# Mutating a minibinder against a bacterial DUF86 domain-containing protein

The target, a bacterial DUF86 domain-containing protein: MLPSLKNDLMYLLNILECIEKIILYSADCAGAEDFFEKNEQMNFNATLNLLTNIGENVGKISKELKQIYSDVDWSLIKSFRNRVVHDYINIDTFMVFDIITNDLKMLRGTIMNIVGIELDKGSFDTEEYEVAKKSFYYRHIKFN

The starting minibinder, 78 residues long: MSMVDQFIAILEGAKDTPYVRRQLERLRAYRERPKVDSPENRALLAFMMAPQLSSGSPEVKEGLSDEAQARLRAVARQ

Modelled complex:
């Protein structure tokens, strides 16, 4: 594995893509029950996996970047990391819906801000960022 | 005392602002739903707090002293 320090832009973009997918998968849902049942629970199950992926990517972000942005509570954001949900009866589906509809946009804003600042400082490679904007893997990110 | 009960106790002692009221409503709704205290639900509760505390918004700072924010973070990290 390459050192996490070299790939911080990639990890932040991965988090943004996860957030945009969750927003897309929960769009136009009337409430938590509607979301849970959508597409035979496929959207709900994908969302749990995407929350785990957010936590995993936060875990990979360099210590150096986390020190610069120490106001962000990185450990709490990654709290769902490594959760393999074996027993769905114990998970609060209403809380999942509440979090994805009320909290993810704040996280998106925080991550977008870091990306913008580090690009302006020259710490993140602008050419790498422009390549990412064209990437199949980041097509849901709202660049701009 | 459960994680959610600890969050509610801290917020009940905080300033009565729209942000604090909203967070209390979310936590009380969670507490009233039938479920067991599970590692998954505790992780979700911690996740719910992180974006709000990390935002640095004036609304959070109006309702929560630095001490209250530190207490919430300590509960979330248990």
């Amino acid at each position: 594995m390459l050192p996490s320090l070299k790939n911080d832009l990639m990890y932040l973009l991965n988090i943004l893509e996860c957030i945009e997918k969750i927003i897309l998968y929960s769009a136009d849902c009337a409430g938590a029950e509607d979301f849970f049942e959508k597409n035979e629970q496929m959207n709900f199950n994908a969302t749990l996996n995407l929350l785990t992926n957010i936590g995993e990517n936060v875990g990979k972000i360099s210590k150096e970047l986390k020190q610069i942005y120490s106001d962000v509570d990185w450990s709490l954001i990654k709290s769902f990391r490594n959760r393999v949900v074996h027993d769905y009866i114990n998970i609060d589906t209403f809380m999942v819906f509440d979090i994805i509809t009320n909290d993810l946009k704040m996280l998106r804003g925080t991550i977008m801000n870091i990306v913008g600042i580090e690009l302006d400082k020259g710490s993140f490679d602008t050419e790498e960022y422009e390549v990412a904007k064209k990437s199949f893997y980041y097509r849901h990110i709202k660049f701009n | 005392m459960s994680m959610v009960d600890q969050f509610i106790a801290i917020l009940e002692g905080a300033k009565d602002t729209p942000y604090v009221r909203r967070q209390l409503e979310r936590l009380r709704a969670y507490r009233e739903r039938p479920k067991v205290d599970s590692p998954e639900n505790r992780a979700l509760l911690a996740f719910m707090m992180a974006p709000q505390l990390s935002s640095g918004s004036p609304e959070v700072k109006e309702g929560l002293s630095d001490e209250a924010q530190a207490r919430l973070r300590a509960v979330a990290r248990q």

The site is largely helical. Its nonpolar residues include L76, I77, F80, M95, I99 and L104, and its charged ones include D73, R83, D92, D98 and D103. The binder lays helix 3 across this surface, with further contacts from helix 2, the following loop and helix 5.

Every structure and binding change here is computed by a model, and none is measured. Each variant is compared with the parent, the best design so far. Mutations are always in the binder.

## F47N

F47N, when placed in the parent, shifts predicted binding very unfavorably. In helix 3, F47 nestles among target L51, I77, I99 and L104. Asparagine trades these contacts for one with target F80 and hydrogen bonds to S79 and the L76 backbone, probably poor compensation for a buried ring.

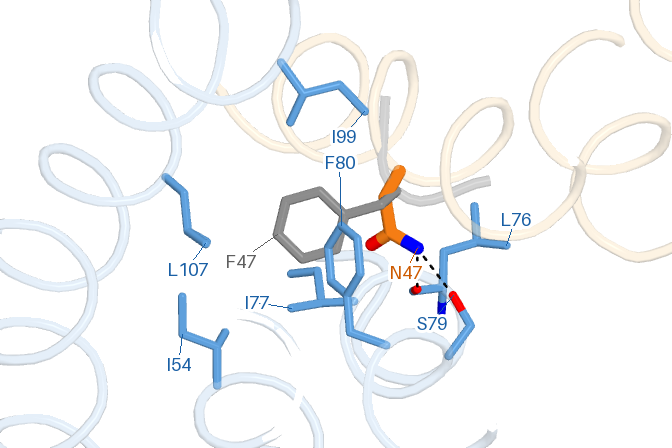
F47N near target L76, I77, S79 and F80, with the old side chain gray, the new one orange and target residues blue. Throughout, dashed lines are the polar contacts of just the one model drawn; some don't hold up in repeat predictions, and the text doesn't count them.

## R73K

Given R73K, the model expects diminished binding. The helix 5 arginine forms a salt bridge with target D73, which lysine only grazes. The charge is unchanged, so arginine's reach and hydrogen-bonding geometry likely matter.

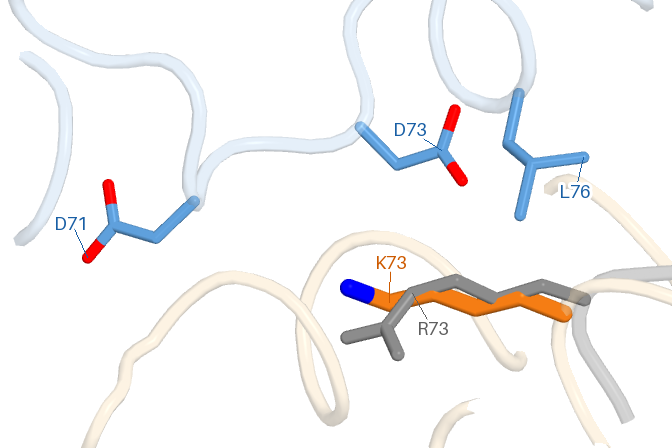
R73K beside target D71, D73 and L76.

## E40R

Engineered into the parent, E40R greatly loosens modelled binding. E40, in helix 3, only brushes target F80, R83 and V84. Arginine contacts target V84, D87 and I91 and hydrogen-bonds to the V84 backbone. Positive charge near target R83 may outweigh these additions.

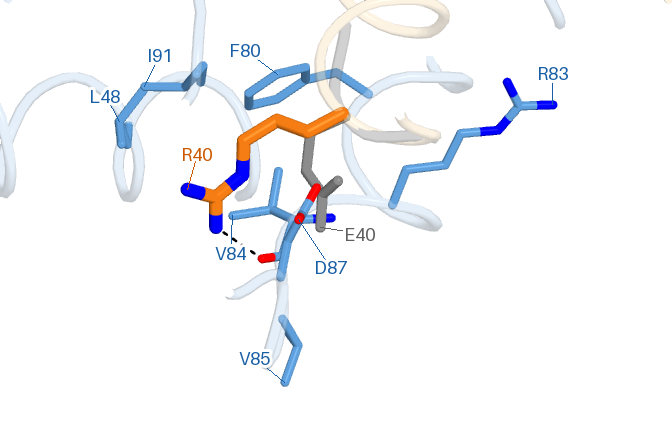
E40R with target R83, V84, D87 and I91.

## R33H

The predicted binding call for R33H is a gain. This loop residue keeps its contacts with target D92 and F94, while a hydrogen bond replaces its salt bridge to D92. Nearby, binder Y30 and K35 gain hydrogen bonds to target D98 and N90, respectively, so the compact ring may help its neighbors settle. R33H is carried forward.

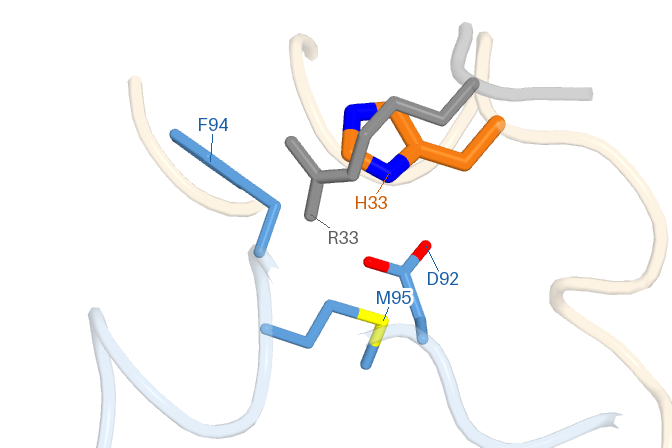
R33H beside target D92, F94 and M95.

## F47Y

The F47Y variant is predicted to bind less tightly than the parent. Here phenylalanine touches target L51, F80 and L104; tyrosine loses L104 and picks up I77 and I99. As with asparagine, a polar group probably suits this oily pocket poorly.

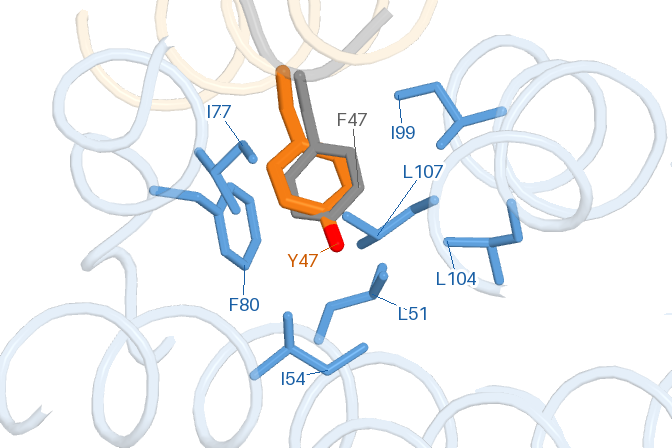
F47Y among target L51, I77, F80, I99 and L104.

## N41Y

Placed in the parent, N41Y shifts computed binding sharply for the worse. From helix 3, N41 hydrogen-bonds to the target backbone at N90 and D92. The model cannot place the variant reliably, so its contacts are unknown, but a bulky ring is unlikely to reproduce the small amide's bonds.

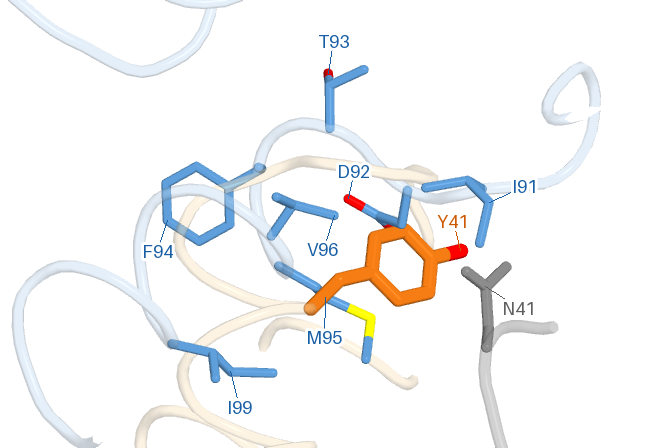
N41Y laid onto the parent's pose, near target I91, D92 and M95.

## E40K

With E40K, binding is expected to diminish. In this parent E40 rests against target I91, whereas lysine merely skims R83 and D87. The binder also loses hydrogen bonds to target N90 and its R73 salt bridge. Like E40R, this suggests that positive charge is unwelcome here.

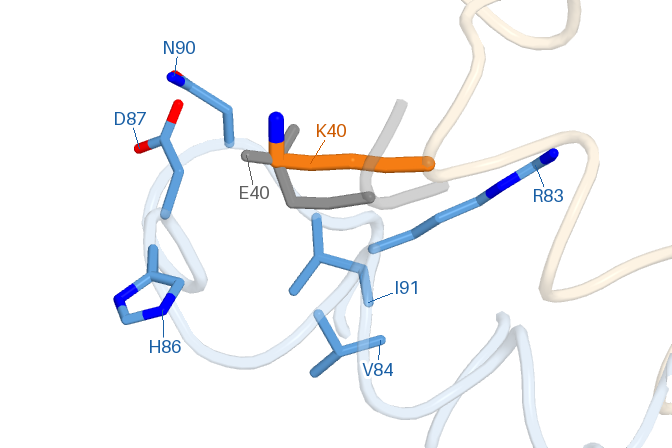
E40K with target R83, D87, N90 and I91.

## A50P

Built into the parent, A50P greatly loosens predicted binding. A50 sits against target L76, and the variant has no dependable modelled arrangement. Proline lacks the backbone NH needed for helical hydrogen bonding and probably distorts helix 3.

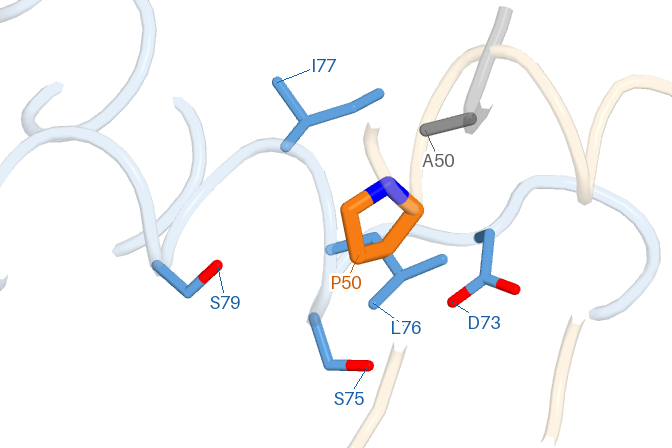
A50P overlaid on the parent's pose, beside target L76 and I77.

## Y30W

The computed call for Y30W is a loss. In helix 2, Y30 lies against target F94, M95 and D98 and hydrogen-bonds to D98. Tryptophan keeps that bond but exchanges target F94 for I99. The hydrogen bonds to target N90 and the binder's R73 salt bridge disappear, perhaps because the larger ring nudges the binder.

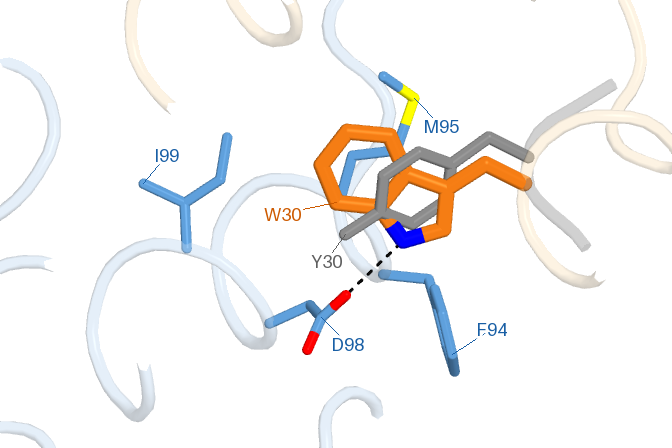
Y30W against target F94, M95, D98 and I99.

## A76Y

The modelled complex with the A76Y variant is less tight than the parent's. A76, in helix 5, touches target L76. Tyrosine keeps that contact and adds a hydrogen bond to target D73, but the bonds to target N90 are lost, as is binder F47's contact with target L51. Making room for the ring may cost more than it adds.

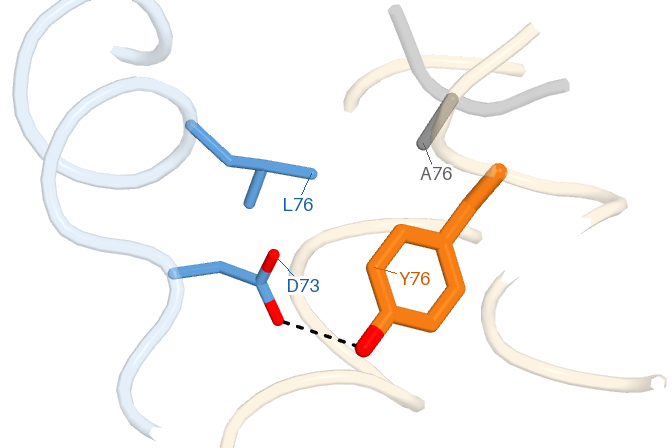
A76Y beside target D73 and L76.

## A43I

A43I, introduced into the parent, shifts predicted binding unfavorably. This helix 3 alanine meets target F80 and R83, and isoleucine also reaches S79. Again the bonds to target N90 and binder F47's contact with target L51 vanish, suggesting that extra bulk changes how the helix sits.

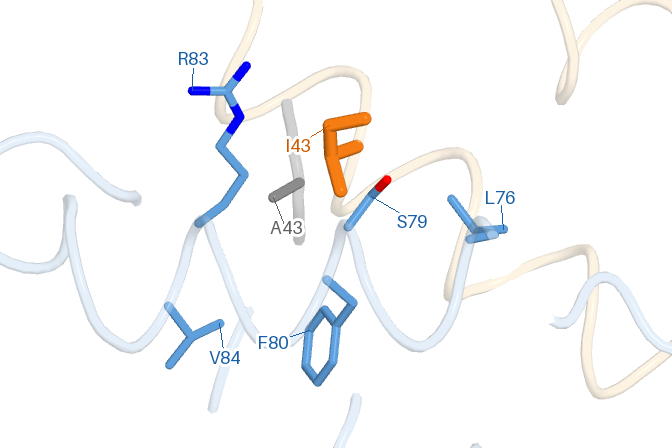
A43I against target S79, F80 and R83.

## M48H

Given M48H, the model expects improved binding. The helix 3 methionine touches target I99; histidine retains this and hydrogen-bonds to target D103, although binder Q52 loses its own bond there. A polar ring plausibly suits this boundary between nonpolar and acidic surface. M48H joins R33H in the parent.

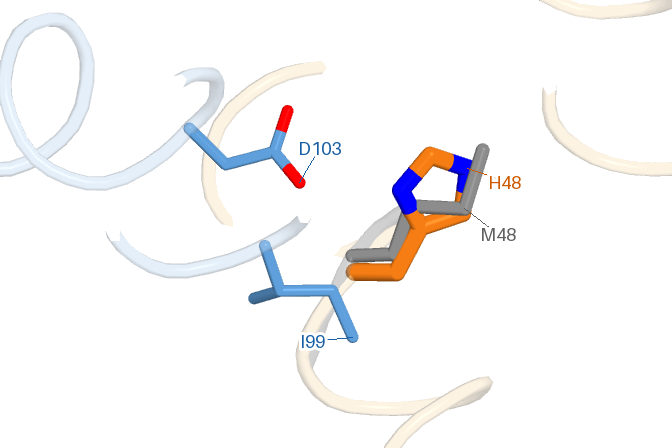
M48H with target I99 and D103.

## A76I

Engineered into this parent, A76I loosens computed binding considerably. Isoleucine still touches target L76, but the backbone hydrogen bond from position 76 to target R83 is gone, and binder L44 loses target I91. Together with A76Y, this suggests there is little spare room.

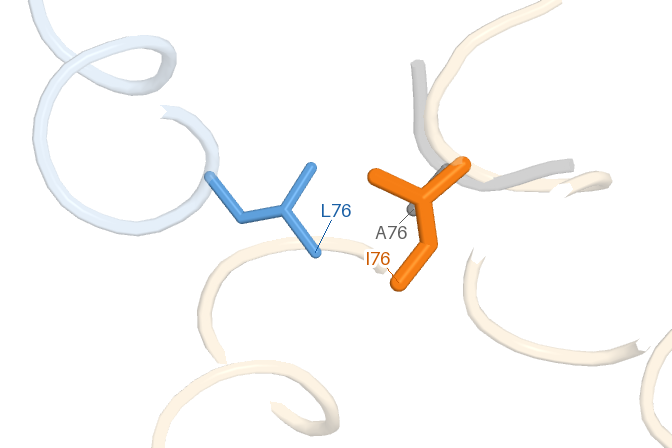
A76I beside target L76.

## P51L

The prediction for P51L is a gain in binding. Proline contacts target D103, M106 and L107; leucine gives up M106 but reaches I77 and L104. Binder F47 regains target F80, and binder Q52 recovers its bond to target D103. Leucine likely fills the nonpolar surface better and may also regularize helix 3. P51L is carried forward.

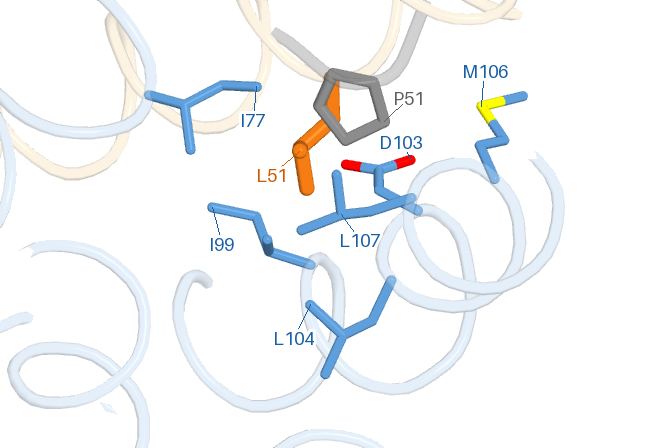
P51L among target I77, D103, L104 and L107.

## Y30H

The Y30H variant is predicted to bind about as tightly as the parent. Histidine keeps the contacts with target M95 and D98, including the D98 hydrogen bond, which may be enough to offset losing target F94 and binder H33's bond to target D92. The parent retains Y30.

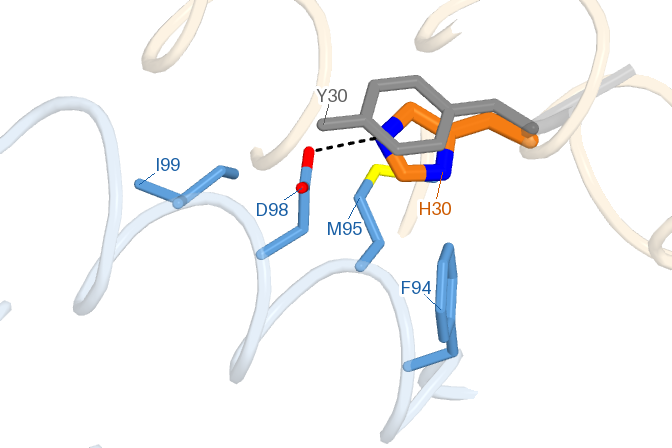
Y30H near target F94, M95 and D98.

## L53G

Placed in the parent, L53G shifts modelled binding unfavorably. Both residues make only glancing contact with target D71, so their direct contacts do not explain the result. Flexible glycine may destabilize helix 3.

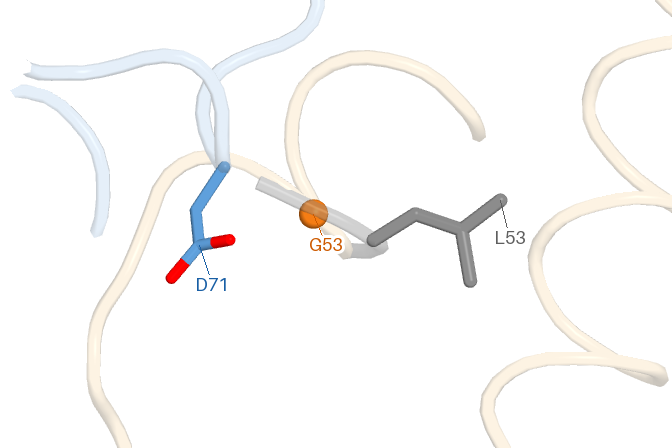
L53G near target D71.

## The resulting design

The best design carries R33H, M48H and P51L, and its predicted binding is far better than that of the starting design.

Its sequence: MSMVDQFIAILEGAKDTPYVRRQLERLRAYREHPKVDSPENRALLAFHMALQLSSGSPEVKEGLSDEAQARLRAVARQ

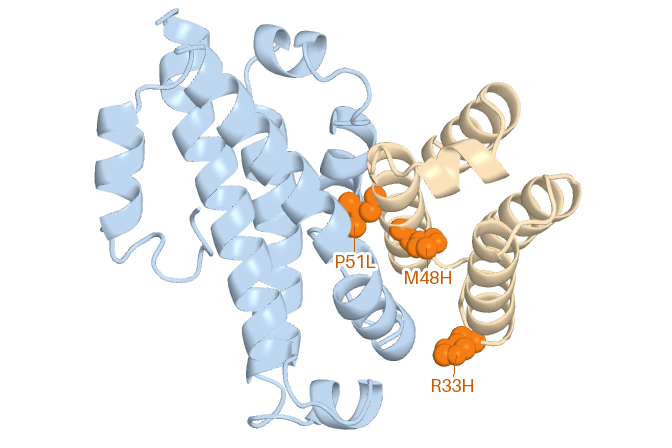
The final complex, with the target pale blue, the binder pale orange and the side chains from R33H, M48H and P51L as orange spheres.

## What this target wants from a binder

The predictions favor an interface built on helix 3, with nonpolar binder residues L44, F47 and L51 covering the patch around target I77, F80, I99 and L104. Around that core, they favor well-placed polar groups on the binder: H33 for target D92, N41 for the backbone of target N90 and D92, H48 for target D103, and R73 for target D73. At binder position 30, tyrosine and histidine serve about equally as partners for target D98.

Among the binder residues tried, the predictions prefer small alanine at 43, 50 and 76. They disfavor polar groups at 47, positive charge at 40, tryptophan at 30, tyrosine at 41, lysine at 73, and proline or glycine within helix 3. An added contact appears to help only when the rest of the interface can accommodate it.